The binder covered a patch of β-strands and neighbouring loops on an AMP-binding enzyme from Streptomyces aidingensis, a surface where charged side chains lay among small hydrophobic ones. The binder was a 114-residue nanobody, numbered here sequentially along its chain. Every structure and every change in binding came from computation, and none from measurement.

Target sequence, possibly one domain of the enzyme: MTGRAGLGLSVRPGTLGAVDSYEGAATLVADSIPTEVTAVLRVEPGGPFPCWLGHLLGPDADLYDAYGATELRLELPSGRAGRVVPRQHHEGAGRLDVQGSGPAPF

Starting nanobody: QVQLVESGGGLVQAGGSLRLSCAASGSISSILATGWYRQAPGKQRELVAAITSGGITNYADSVKGRFTLSRDNAKNTVYLQMNSLKPEDTAVYYCNVEADRDYWGQGTQVTVSS

At the outset, the nanobody's CDR1 rested on target Ser21 and Arg42, CDR2 hydrogen-bonded to target Glu23 and Ala93, and CDR3 met target Arg42, His55 and Arg95. Framework residues reached target Gln88, His90, Gly92 and Arg95. Each step mutated the best nanobody so far, called the parent.

## Step 1: Mutations in all three CDRs

In terms of predicted binding, S30A/L32S/G54S/D100Y made the nanobody inferior to the parent. No reliable complex emerged. Binder Leu32 had lain against target Ser21 and Arg42, and Gly54 had hydrogen-bonded through its backbone to target Glu23, whereas Ser30 and Asp100 had made little or no contact. Serine at 32 offered far less hydrophobic surface, a plausible cost, although no mutation was isolated.

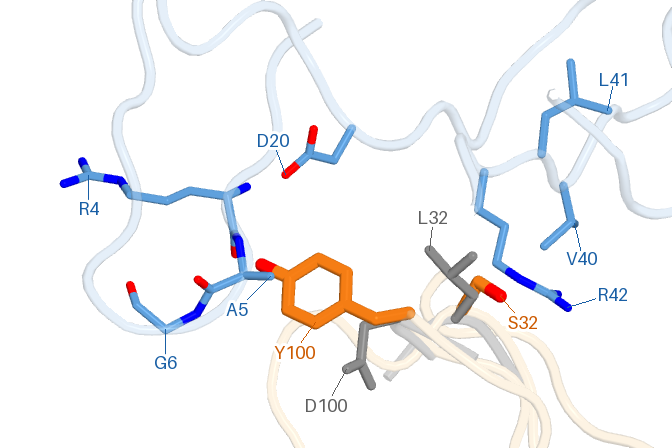
D100Y and L32S overlaid on the parent's pose near target Asp20, Val40 and Arg42, with old side chains in gray, new ones in orange and target residues in blue. Dashes in these pictures mark polar contacts in a single prediction; only those that persist from model to model count as bonds in the text.

## Step 2: Ser29 and CDR3

The binder bearing S29A/A99V/D100R/D102N was predicted to engage the target less tightly than the parent did. Its position on the target became uncertain. Binder Asp102 had formed a salt bridge with target Arg42, which Ala99 and Asp100 had only grazed, while Ser29 had no stable partner. Removing two acids and adding an arginine probably suited this positive neighbourhood poorly.

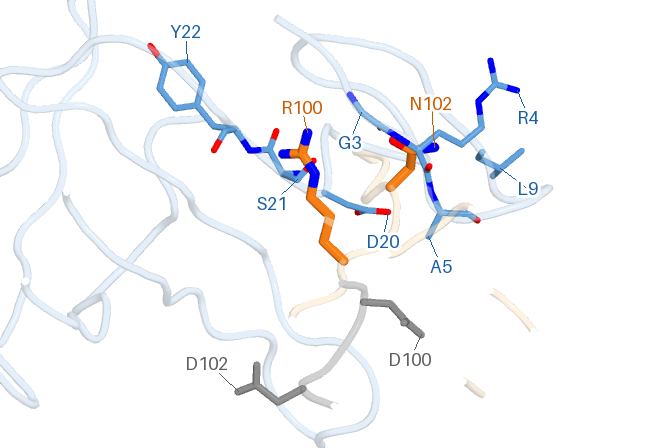
D100R and D102N overlaid on the parent's pose, with target Arg4, Asp20 and Ser21.

## Step 3: Ser30 and Asp102

Judged against the parent, S30N/D102K conferred diminished binding in the prediction. The variant found no dependable placement. Binder Ser30, in CDR1, had made no lasting contact, so the likelier cause was the charge reversal at 102, which turned a partner of target Arg42 into a group that would repel it.

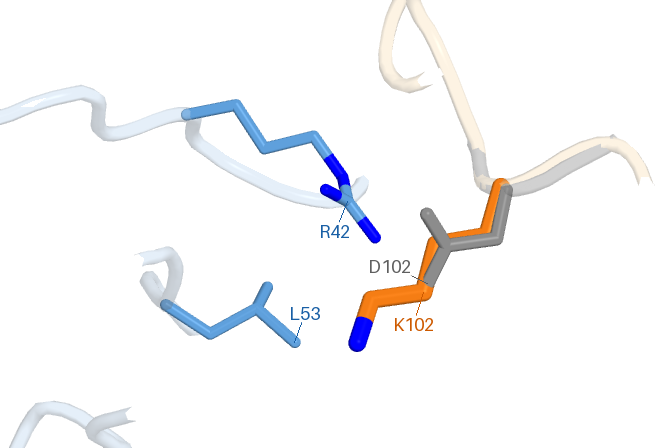
D102K overlaid on the parent's pose, with target Arg42 and Leu53.

## Step 4: Leu32 and Ile56

L32I/I56F presumably left the nanobody inferior to the parent in modelled binding. The complex was poorly defined. Isoleucine moved the branch point of binder residue 32, next to target Ser21 and Arg42, closer to the backbone. Phenylalanine put a rigid ring where CDR2's Ile56 had brushed target Glu23, Thr38 and Leu57. Either change of shape could have disturbed the fit.

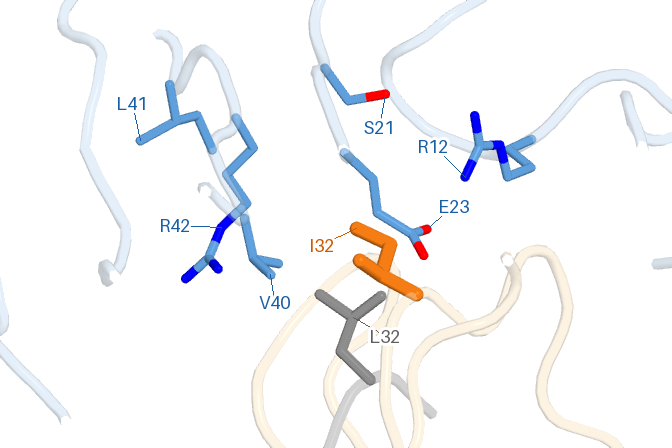
L32I beside target Ser21, Val40 and Arg42.

## Step 5: CDR2 and Arg101

With T52F/I56V/N58V/R101Y, the binder was expected to hold the target less tightly than the parent did. No clear binding mode remained. Binder Thr52 had hydrogen-bonded to target Glu23, and Asn58 to the backbone of target Ala93; the side chains of phenylalanine and valine could form neither bond. These losses seemed more consequential than the changes at Ile56 and Arg101, both marginal contacts.

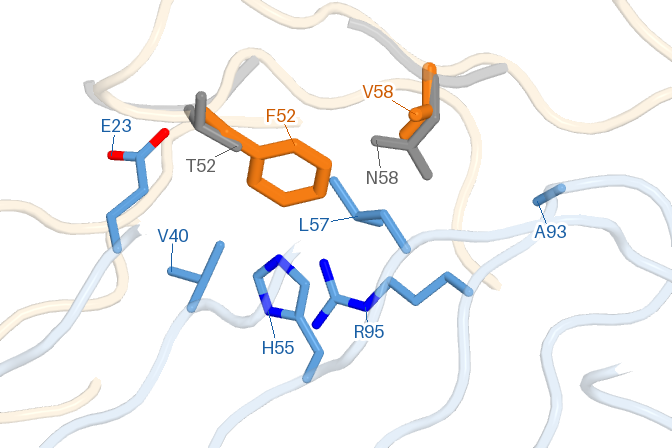
T52F and N58V overlaid on the parent's pose, with target Glu23, Leu57 and Ala93.

## Step 6: Thr52, Gly54 and Asp100

Relative to the parent, T52H/G54T/D100L lowered predicted binding. The nanobody could not be placed with certainty. Binder Thr52 and Gly54 had both bonded to target Glu23, and larger residues may have crowded that carboxylate, even though histidine can donate a hydrogen bond. Leucine also removed an acid from the fringe of target Arg42 and Glu44.

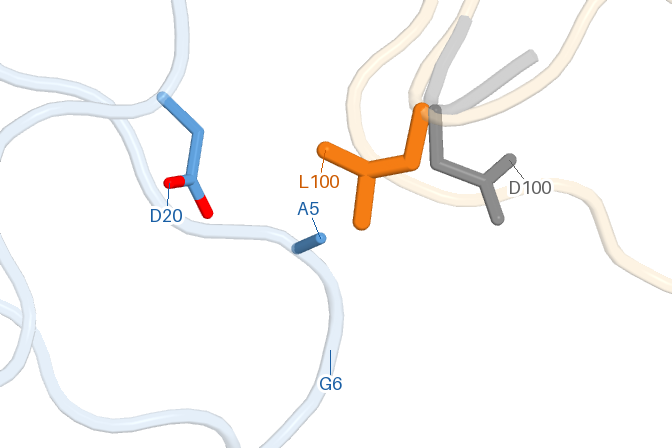
D100L overlaid on the parent's pose, with target Ala5, Gly6 and Asp20.

## Step 7: CDR1 and CDR2

For computed binding, S29R/S30G/I56M/Y59R made the nanobody inferior to the parent. It lacked a settled orientation. Binder Ser29 and Ser30 had no regular partners, Ile56 had only skimmed the target, and Tyr59 had lightly met target Gly92 and Ala93. Such sparse contacts did not explain the result, and the starting design remained the parent.

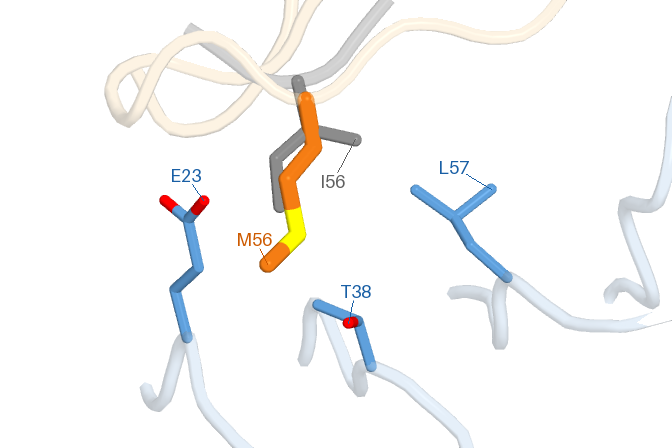
I56M overlaid on the parent's pose, with target Glu23, Thr38 and Leu57.

## Step 8: Leu32 and CDR2

The binder bearing L32I/A50T/T52S/S53R was predicted to engage the target far more tightly than the parent did, and it became the new parent. In a shifted pose, binder Ile32 lay against target Val40 and Arg42 instead of Ser21 and Arg42. Ser52 kept the hydrogen bond to target Glu23, the longer Arg53 exchanged that partner for target Ser21, and Thr50, like the alanine before it, scarcely reached target Arg95.

Elsewhere, binder Asn58 settled against target Leu57. The gain came despite binder Leu47 leaving target His90, Asp102 losing its salt bridge, and Asp61 approaching the like-charged target Asp60. Better hydrophobic contact and an arginine near the acidic Glu23 may both have helped. L32I had also appeared in step 4, so its effect could not be read apart from its companions.

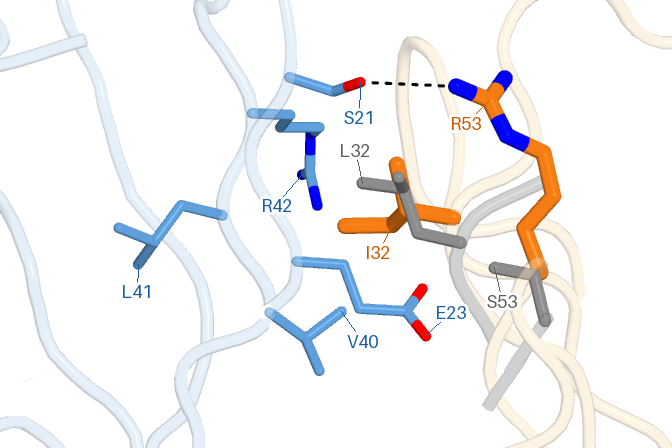
L32I and S53R with target Ser21, Glu23, Val40 and Arg42.

## Step 9: Ile32, Ser52 and Glu98

Judged against this parent, I32P/S52Q/E98M conferred greatly diminished binding in the model. No trustworthy complex formed. In CDR3, binder Glu98 had made a salt bridge with target Arg95 and a hydrogen bond with target His55, neither of which methionine could reproduce. Proline may also have distorted CDR1 over target Val40, and glutamine may have been too long to bond to target Glu23 as Ser52 had.

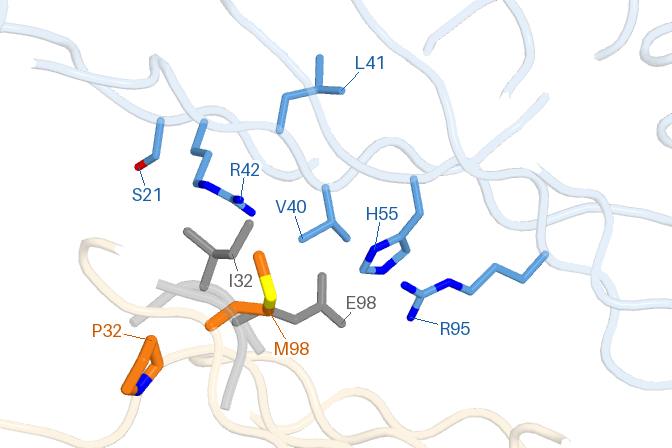
E98M and I32P overlaid on the parent's pose, with target Val40, Arg42, His55 and Arg95.

## Step 10: Thr50, Gly54 and Glu98

In predicted binding, T50Q/G54R/E98S made the nanobody far inferior to the parent. Its docking became ambiguous. Serine at binder position 98 was polar, but uncharged and probably too short to span target His55 and Arg95. The accompanying mutations enlarged Thr50, at the edge of target Arg95, and Gly54, whose backbone had bonded to target Glu23.

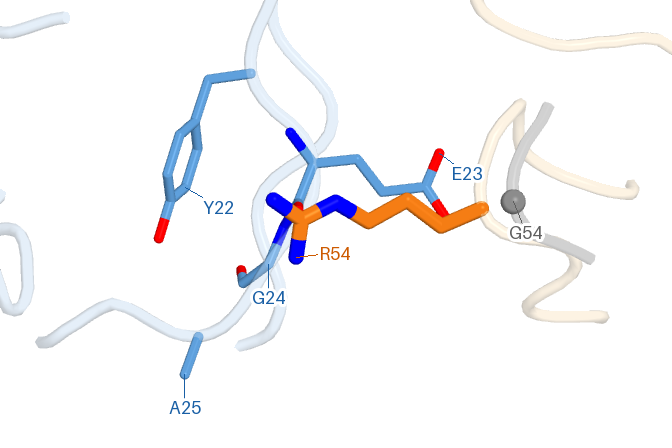
G54R overlaid on the parent's pose, with target Tyr22, Glu23 and Gly24.

## Step 11: Gly54, Ile56 and Asn58

Carrying G54K/I56L/N58S, the binder was computed to engage the target less tightly than the parent did. The pose shifted. Binder Lys54 kept the backbone bond to target Glu23, lay against that residue and also bonded to its backbone. Leu56 moved from target Glu23 to Thr38 and Leu57, while Ser58 preserved asparagine's contacts with target Leu57 and Ala93.

Binder Ser30, Ile32 and Leu47 also gained contacts with target Asp20, Leu41 and His90, respectively. The contacts therefore did not account for the decline.

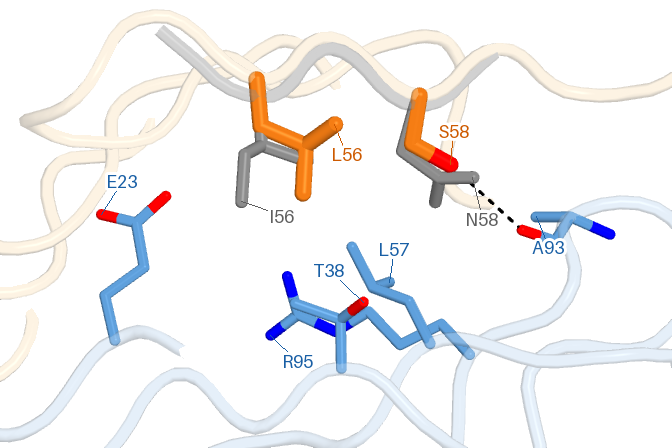
I56L and N58S with target Glu23, Thr38, Leu57 and Ala93.

## Step 12: Gly54 and Tyr59

Compared with the parent, G54R/Y59S sharply reduced predicted binding. No convincing arrangement was found. Binder Tyr59 had only grazed target Gly92 and Ala93, though its ring may have supported the nanobody's own structure. Arginine at 54 might have seemed a match for target Glu23, but every variant replacing Gly54 had fared worse, suggesting that this turn preferred glycine's small size and flexibility.

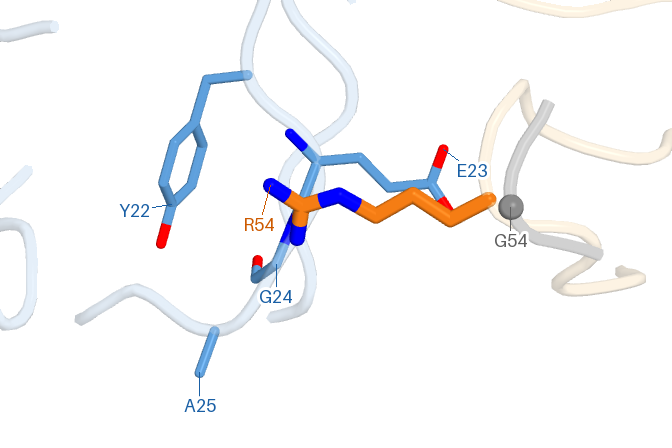
G54R overlaid on the parent's pose, with target Glu23, Gly24 and Ala25.

## Step 13: Ile56, Asn58 and Glu98

I56N/N58Q/E98I presumably made the nanobody a far poorer binder than the parent, according to the model. The interface could not be resolved. Binder residue 56 became polar where isoleucine had lain against target Glu23, and the amide at 58, which had bonded to target Ala93, was extended by one carbon. Perhaps more seriously, Ile98 offered no carboxylate to target His55 and Arg95.

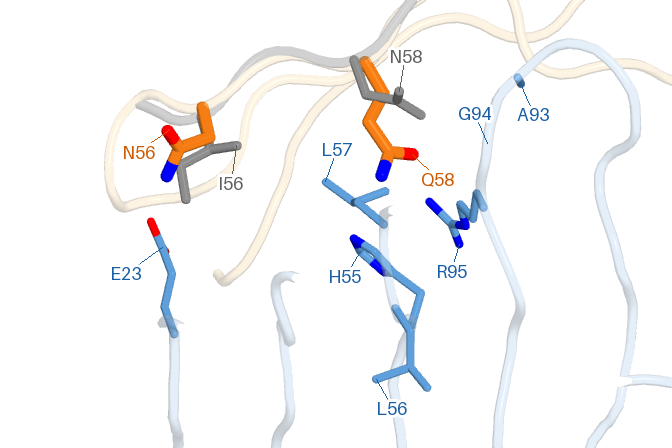
N58Q and I56N overlaid on the parent's pose, with target Glu23, Leu57 and Ala93.

## Step 14: Ser30, Ile32 and Ile56

The binder bearing S30T/I32V/I56V was expected to engage the target more tightly than the parent did, and it was carried forward. Binder Thr30 rested on target Asp20 and hydrogen-bonded to it, where serine had made no stable contact. Val32 still covered target Val40 and Arg42, while Val56 drew back to a light touch on target Glu23 and Leu57.

Binder Leu47 regained target His90, and both Glu98 and Asp102 formed salt bridges with target Arg42. Trimming the two isoleucines may have let these charges approach, although the mutations were only assessed together.

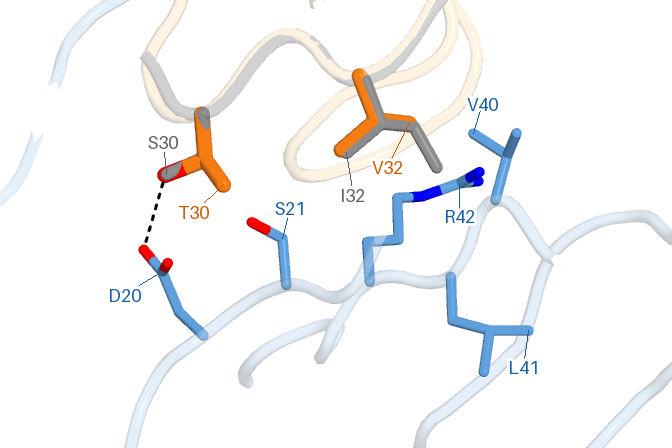
I32V and S30T, with the parent overlaid on the new pose, near target Asp20, Val40 and Arg42.

## Step 15: Ile31 and Arg53

Judged against the parent, I31V/R53M conferred much weaker predicted binding. The pose moved, and binder residue 31 stayed without a consistent partner. Met53 lost arginine's hydrogen bond to target Ser21 and merely brushed target Glu23. The missing donor and positive charge were the likelier cause, though an indirect effect of Val31 on CDR1 could not be excluded.

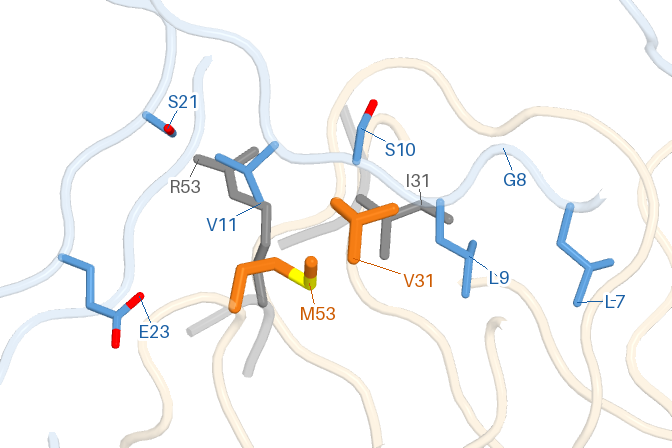
R53M and I31V with target Leu9, Ser21 and Glu23.

## Step 16: Gly26, Ser27, Val56 and Glu98

In computed binding, G26L/S27L/V56A/E98P left the nanobody far inferior to the parent. It had no well-defined place on the target. Binder Gly26 and Ser27 had made no persistent contact and Val56 very little, but Glu98 had linked target Arg42, Arg95 and His55. Proline removed that carboxylate and restricted the CDR3 backbone, probably the main cost.

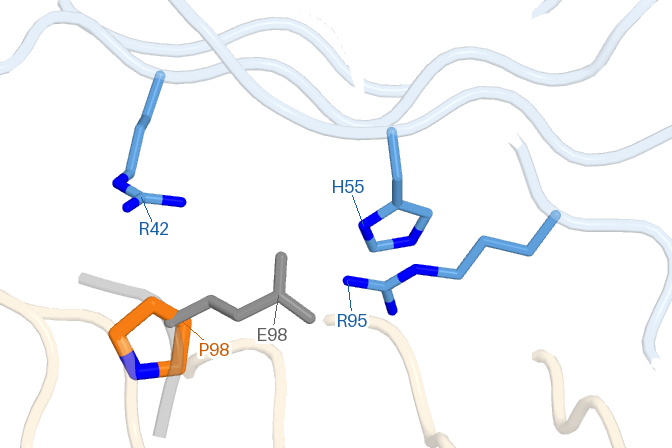
E98P overlaid on the parent's pose, with target Arg42, His55 and Arg95.

## Step 17: Gly26 and Ser52

With G26P/S52T, the binder was predicted to engage the target more tightly than the parent did, and both mutations were kept. Binder Thr52 retained the hydrogen bond to target Glu23 and, with its added methyl group, now nestled against target Glu23 and Val40. Pro26, like glycine, made no lasting contact but may have stiffened CDR1.

As the pose shifted, binder Arg101 came to rest on target Glu44 and Asp61 moved away from target Asp60, while Thr30 lost its bond to target Asp20. Closer packing and reduced repulsion may have outweighed that loss.

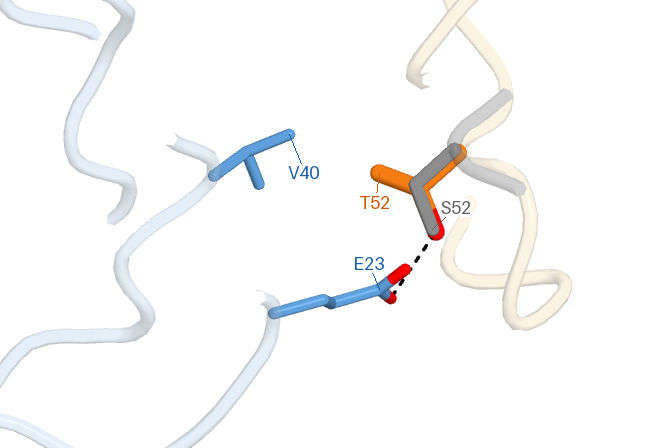
S52T with target Glu23 and Val40.

## The resulting design

The step 17 variant was the best overall, with a well-defined modelled interface and far better predicted binding than the starting nanobody. It carried G26P/S30T/L32V/A50T/S53R/I56V, position 52 having returned to threonine.

Final nanobody: QVQLVESGGGLVQAGGSLRLSCAASPSISTIVATGWYRQAPGKQRELVATITRGGVTNYADSVKGRFTLSRDNAKNTVYLQMNSLKPEDTAVYYCNVEADRDYWGQGTQVTVSS

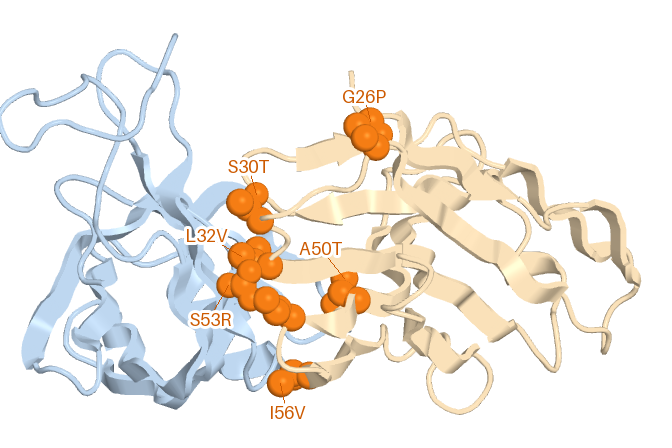
The whole final complex, with the target in pale blue, the binder in pale orange and side chains that differ from the start as orange spheres.

The predictions favored an acidic CDR3 facing the target's arginines. Binder Glu98 joined target Arg42, Arg95 and His55, and every variant lacking it fared far worse. Asp102 gave Arg42 another partner, although that bridge was absent in one improved design. In the framework, Tyr37 bonded to target Arg95, Leu47 covered target His90 and Arg95, and Asp61 made a backbone bond to target Gly92; none of these was varied.

Around target Glu23, the predictions favored a small hydroxyl side chain at binder position 52, glycine at 54, and arginine at 53 reaching target Ser21. They also favored compact aliphatic residues at 32, over target Val40 and Arg42, and at 56, with Asn58 bonding to the backbone of target Ala93.

The changes to avoid appeared to be removing the acids at 98 and 102, adding bulk at 52 or 54, placing serine or proline at 32, and substituting methionine at 53. Since every step combined mutations, these preferences remained inferences from predicted binding.